Engineer: Which surface does this nanobody cover on its target, an archaeal DUF424 family protein?

Target: MISVQFHENVVSLCDSELIGKTFEEGKHFLVVSEIFYRGEEMNKKKVIEVLKNAISINLVGKKTIAIALEEGFIQKKDIIHIQGVPHVQIYAF

Starting nanobody: EVQLVESGGGLVEAGGSLRLSCVASGLTLSDYNLAWFRQVPGQEREFVSHIGEDPGYTYYADSVKGRFTISRDNAKNAMYLQMNELKPDDTAVYYCAARGPGKYRSPRPYSADFWGQGTQVTVSS

Predicted starting complex, target first:
Amino acid sequence: MISVQFHENVVSLCDSELIGKTFEEGKHFLVVSEIFYRGEEMNKKKVIEVLKNAISINLVGKKTIAIALEEGFIQKKDIIHIQGVPHVQIYAF
Amino acid sequence: EVQLVESGGGLVEAGGSLRLSCVASGLTLSDYNLAWFRQVPGQEREFVSHIGEDPGYTYYADSVKGRFTISRDNAKNAMYLQMNELKPDDTAVYYCAARGPGKYRSPRPYSADFWGQGTQVTVSS
Repeated sequence: MISVQFHENVVSLCDSELIGKTFEEGKHFLVVSEIFYRGEEMNKKKVIEVLKNAISINLVGKKTIAIALEEGFIQKKDIIHIQGVPHVQIYAF
Repeated sequence: EVQLVESGGGLVEAGGSLRLSCVASGLTLSDYNLAWFRQVPGQEREFVSHIGEDPGYTYYADSVKGRFTISRDNAKNAMYLQMNELKPDDTAVYYCAARGPGKYRSPRPYSADFWGQGTQVTVSS
């Protein structure tokens, strides 16, 4: 499942199993905090609807990013990896 | 030919209100995510507000939240920006933009399929 949380200027979408974990590689730090990432659990169809309507997105995890990549919302160059966990941040402003 | 035409700008005293309109021709707005941006000469365009293809998805810049309301009327092929409690810092040219729901999101500048010509908003103290 994918956890989706609506913030003022960004929508976070995260593989639910990653919530609460911290990933570190070199000086890079990915904290998958519950406050930021925990929200409504959504299936693939609903995730696509959310992505179609979002202006800025913050994505964490292989399942979430595979959907966004397959549907054309992001490109491979947007993805960074921290301990093998893919992460995307795209802000329209 | 596709055109987005903004209107409703003008001169208003601080604390006042204006309602901007964006009307499309050659394009069915109901298929698009819509946004307002503004620009002060010599500066980059600044995000103001966004409304999804589904009007339940709305986003606002922190500087305008609580004062501005974005809406759309698909029957009139139009988008609106209600601007209340206007401040001198809101002075800018306001542009409407339309972006297809499946379009790749480039980081910056904001990637839209179509832009309007702009309408001037001037807020006097």

Analyst: The site takes in the target's helix from K46 to N53, the following A54, I55 and I57, the stretch from F6 to V11, the loop at F73, and the tail from I90 to F93. All structures and binding effects here are model predictions, and experiments might show otherwise. Mutations are in the nanobody, numbered sequentially along its chain.

Engineer: What does the first step, Y110V in CDR3, do?

Analyst: Computed binding goes down. Neither version settles into a reliable pose, so contacts cannot explain it. The start remains the running best.

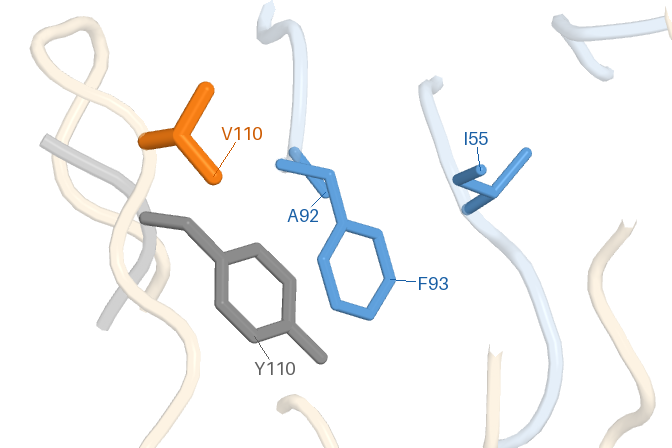
Y110V near target I55, A92 and F93, with the old side chain gray, the new one orange and target residues blue. Throughout, dashed lines are the polar contacts of just the one model drawn; the description keeps to bonds found in a majority of the models.

Engineer: And E53Y, in CDR2?

Analyst: Computed binding goes up, making this the running best. A credible pose emerges, with the tyrosine lying against target K52 and N53, hydrogen bonding to E49 and bonding through its backbone to N53. Glutamate may have been repelled by target E49, whereas tyrosine can donate a hydrogen bond to it.

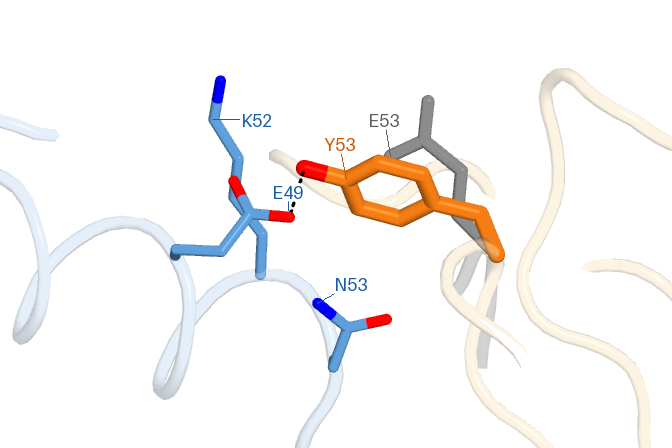
E53Y with target E49, K52 and N53.

Engineer: How does P101Q in CDR3 fare?

Analyst: It sends computed binding down. Proline rests against target K52, while glutamine finds no lasting partner. Binder Y104 gains contacts, but binder Y53, Y59 and Y60 each lose one, suggesting that the rigid proline helps seat the nanobody.

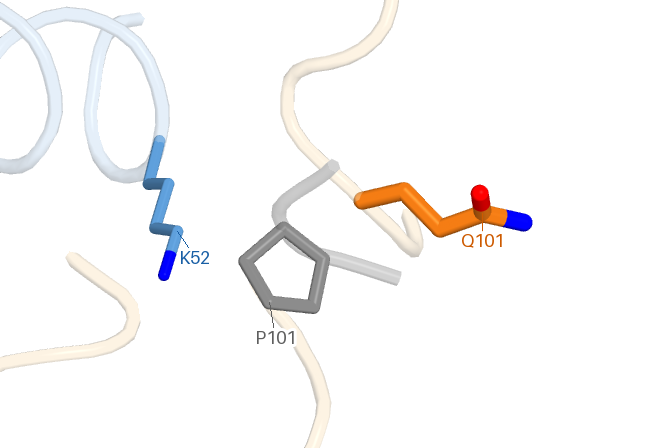
P101Q beside target K52.

Engineer: What about Y57T in CDR2?

Analyst: Computed binding goes down sharply. The tyrosine covers target F6, V50 and N53, and with threonine the pose becomes uncertain. A short side chain probably cannot span that partly hydrophobic patch.

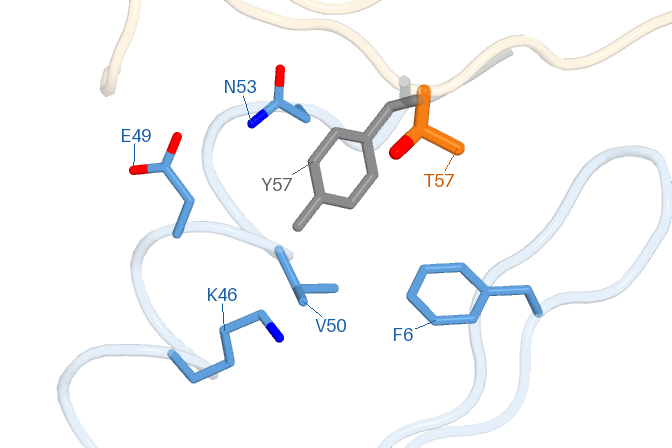
Y57T laid onto the earlier design's pose, with target F6, E49, V50 and N53.

Engineer: Suppose G100L and Y104F come together in CDR3?

Analyst: Computed binding goes up, and both join the running best. Binder Y104 lay against target I74, Q75 and D78, hydrogen bonding to D78. Phenylalanine instead nestles among target L51, A54, I55, I57, F73 and I90, with a backbone hydrogen bond to F73. Losing the hydroxyl plausibly suits that greasy pocket. Position 100 has no stable contact either way, but leucine could shape the loop, so neither mutation gets sole credit.

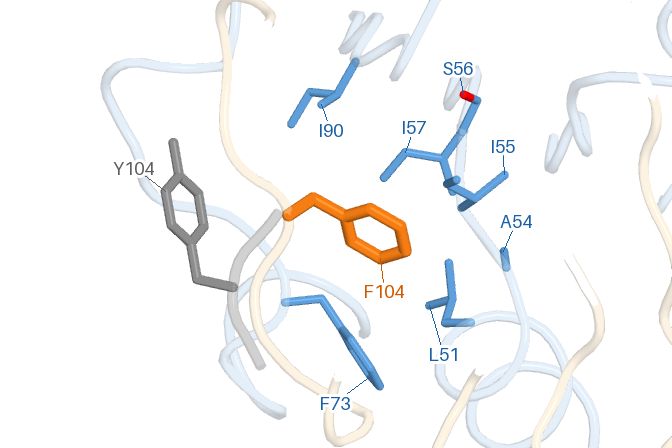
Y104F among target L51, A54, I55, I57, F73 and I90.

Engineer: What happens with G56A in CDR2?

Analyst: Up goes computed binding, so the alanine is kept. The contacts don't explain it: neither residue holds onto the target, and binder Y57 loses a hydrogen bond to target E49. Alanine might stiffen the loop.

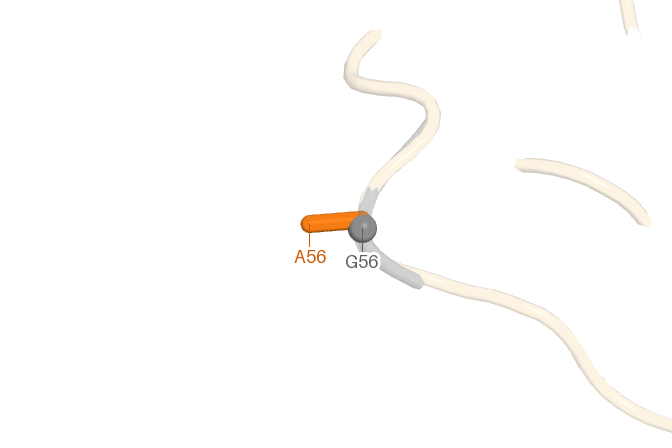
G56A, with no target residue close enough to be drawn.

Engineer: Back at position 110, what of Y110A?

Analyst: Computed binding goes down a long way. Tyrosine sits against target I55 and A92, while alanine only grazes F93. Other binder residues pick up that F93, but binder Y59 and Y60 lose target E8. Since valine also fared worse, this position seems to need bulk.

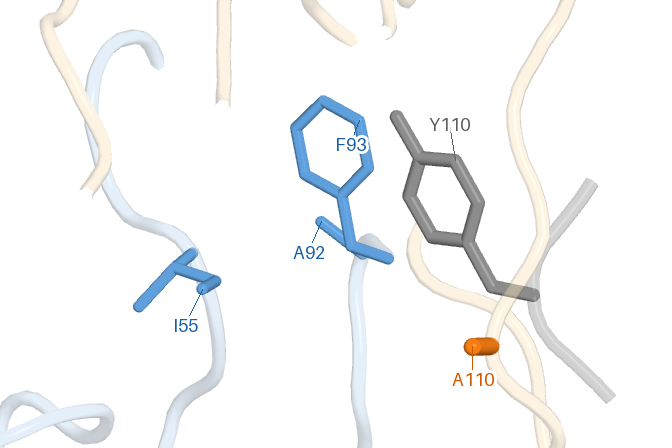
Y110A with target I55, A92 and F93.

Engineer: And D54I and P55G in CDR2, with R105G in CDR3?

Analyst: Together they take computed binding down, so the running best stands. Isoleucine replaces an aspartate near the like-charged target E49, leaning on E49 and N53 and keeping the backbone bond to N53. That looks favorable. Binder position 55 stays free of steady contacts, and 105 only brushes target I90 either way, so the contacts leave the loss unexplained.

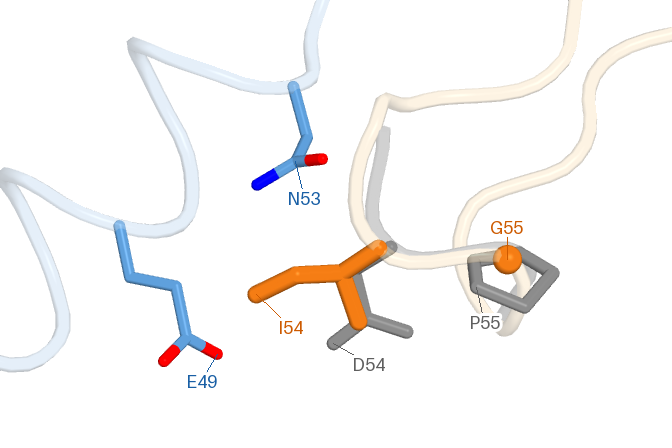
D54I and P55G with target E49 and N53.

Engineer: What does Y59R do in CDR2?

Analyst: Computed binding goes down. Tyrosine touches target E8, N9, A54 and I55, but arginine reaches only F6 and E8. Binder Y60 and K65 also lose their hold on target E8. Despite that nearby acid, a broad ring seems to fit better than a positive charge.

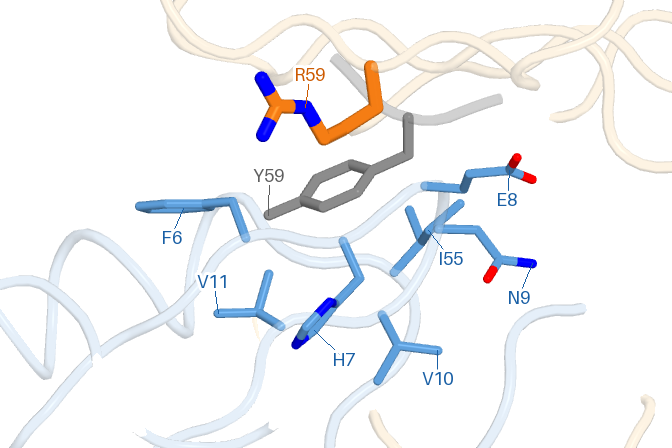
Y59R with target F6 through V11 and I55.

Engineer: How about N33Y in CDR1?

Analyst: With it, computed binding goes down steeply. Asparagine hydrogen bonds to the backbone of target K52, and tyrosine leaves no dependable pose. The ring is probably too large for this spot.

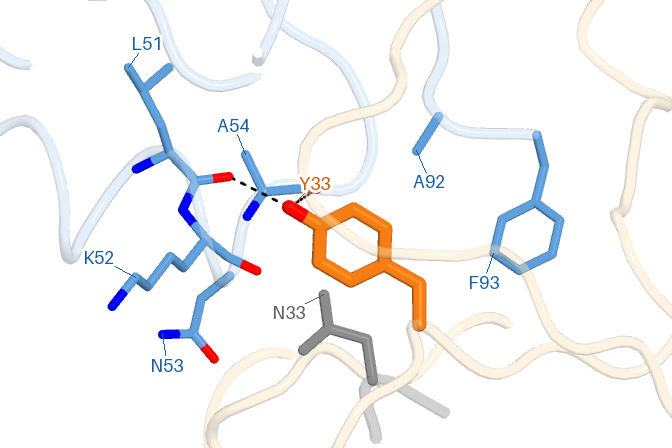
N33Y with target L51, K52, N53 and A54.

Engineer: And D31K in CDR1 paired with P107G in CDR3?

Analyst: Computed binding holds about level, and neither is carried forward. Position 31 has no regular partner with either charge. Glycine at 107 skims target Y91 and A92, where proline made no steady contact.

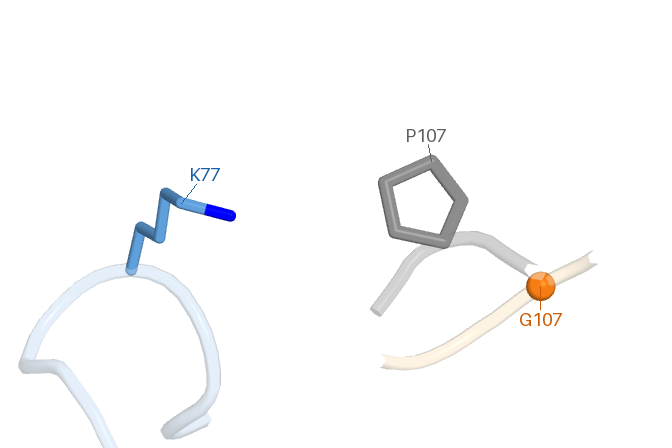
P107G with target K77.

Engineer: What comes of P101L?

Analyst: Computed binding goes down heavily. Leucine hardly reaches target K52, and binder Y59 and Y60 lose contacts with target E8. Polar and hydrophobic replacements have both fallen short, which points to proline's shape as the useful feature.

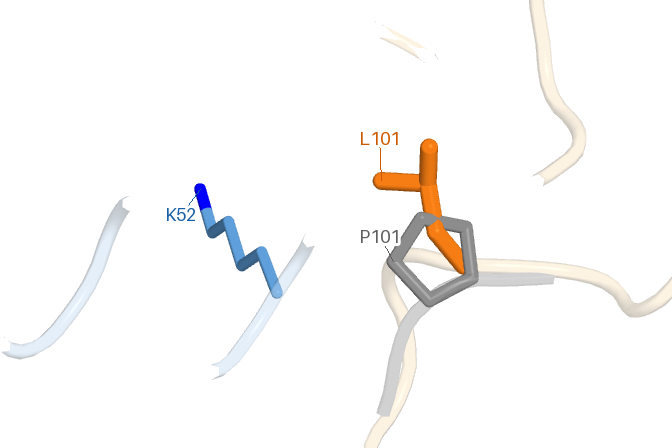
P101L beside target K52.

Engineer: What is the effect of R108T in CDR3?

Analyst: Computed binding goes down. Arginine lightly touches target Y91 and A92, and threonine loses even that. Reach toward the target's tail may matter, though such faint contacts are thin evidence.

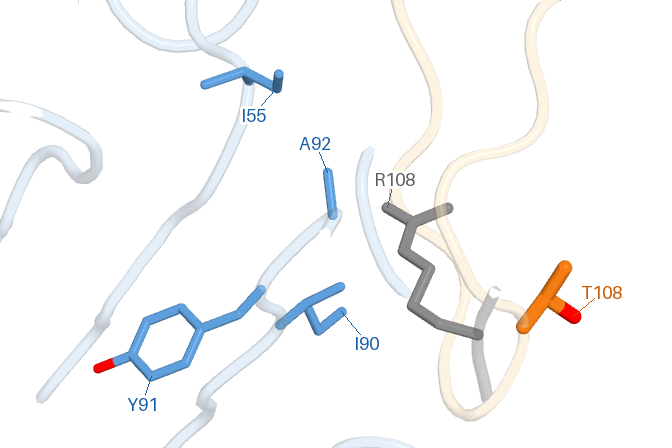
R108T with target I55, I90, Y91 and A92.

Engineer: What if G52S and Y59F in CDR2 are combined with F104T?

Analyst: Computed binding goes down by a wide margin. No trustworthy pose remains. Binder G52 had sat just against target N53, Y59 along the target's E8 loop, and F104 in the hydrophobic pocket. Emptying that pocket is a likely cost, but the added serine or missing hydroxyl could also contribute.

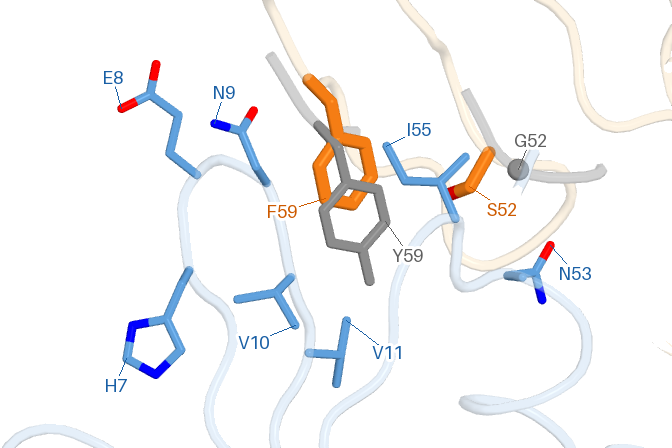
Y59F and G52S with target E8, N9, V10, N53 and I55.

Engineer: And D54I and R105G again, this time with S111T in CDR3?

Analyst: Computed binding goes up strongly, and all three enter the running best. Isoleucine again trades a charge clash for packing on target E49 and N53. Binder H50 gains target A54, binder Y59 gains V11, and binder Y57 hydrogen bonds to E49. Position 105 still just brushes target I90, and 111 has no steady contact before or after. Compared with the earlier trio, keeping binder P55, adding T111, or both must make the difference.

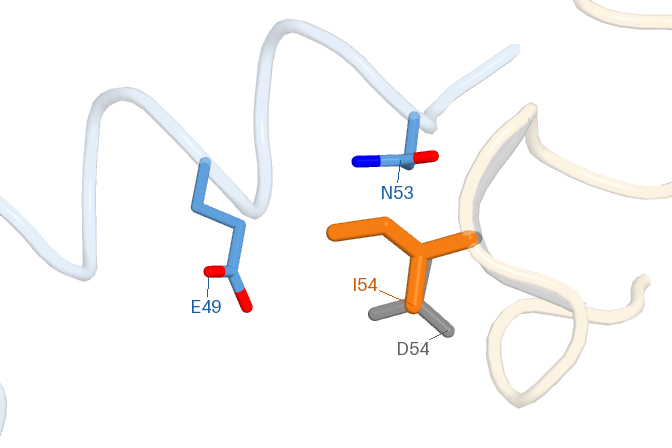
D54I with target E49 and N53.

Engineer: What does P107G do alone?

Analyst: Here computed binding goes up, and the glycine is kept. Proline grazed only target I90, whereas glycine also skims Y91 and A92, although binder F104 loses its backbone bond to target F73. Flexibility may let the loop follow the target's tail. The earlier level result included D31K and a different background, and either could have masked a gain.

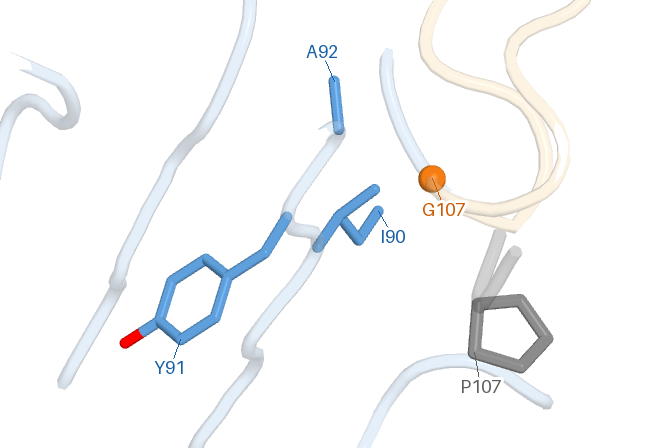
P107G with target I90, Y91 and A92, the old binder laid onto the new pose.

Engineer: And Y53P in CDR2?

Analyst: Computed binding goes down drastically. Tyrosine lies against target K52 and N53 and bonds to N53 through its backbone, while proline yields no convincing pose. It lacks both the aromatic ring and a backbone NH, and may distort the loop.

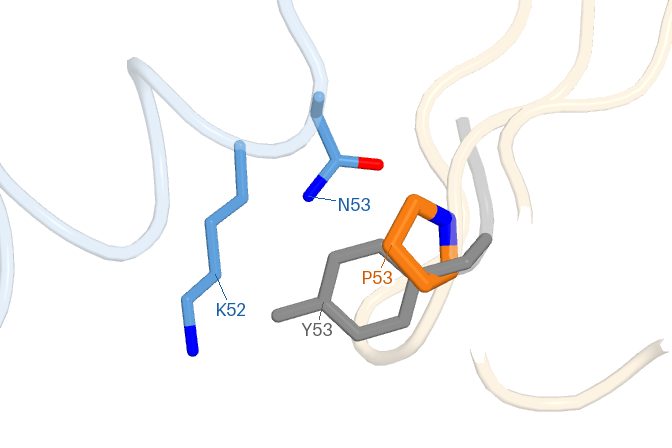
Y53P with target K52 and N53.

Engineer: Which design comes out best overall?

Analyst: The one carrying E53Y, D54I, G56A, G100L, Y104F, R105G, P107G and S111T. Its computed binding is far above the start's, and its interface is confidently predicted.

Its sequence: EVQLVESGGGLVEAGGSLRLSCVASGLTLSDYNLAWFRQVPGQEREFVSHIGYIPAYTYYADSVKGRFTISRDNAKNAMYLQMNELKPDDTAVYYCAARLPGKFGSGRPYTADFWGQGTQVTVSS

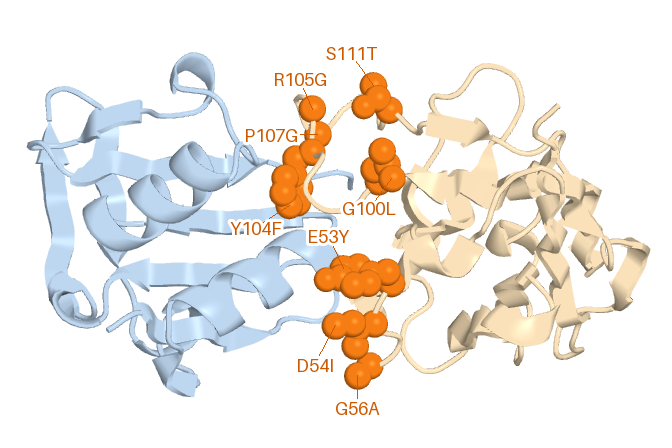
The whole final complex, with the target pale blue, the binder pale orange and side chains that differ from the start as orange spheres.

Engineer: So what does this target want from a binder?

Analyst: The predictions favor a hydrophobic center: binder F104 in the pocket of target A54, I55, I57, F73 and I90, with binder F37, F47, H50, Y59 and Y110 around target I55. Along the target's helix, they favor uncharged binder Y53, I54 and Y57, a small polar N33 bonding to the backbone of target K52, and P101 resting on that lysine. At the edges, binder Y60 makes a backbone bond and K65 a salt bridge with target E8, while a flexible G107 and long R108 suit the target's tail.

They argue against acids near target E49, shrinking binder Y57 or Y110, replacing P101, and putting a large ring at binder position 33, proline at 53 or arginine at 59.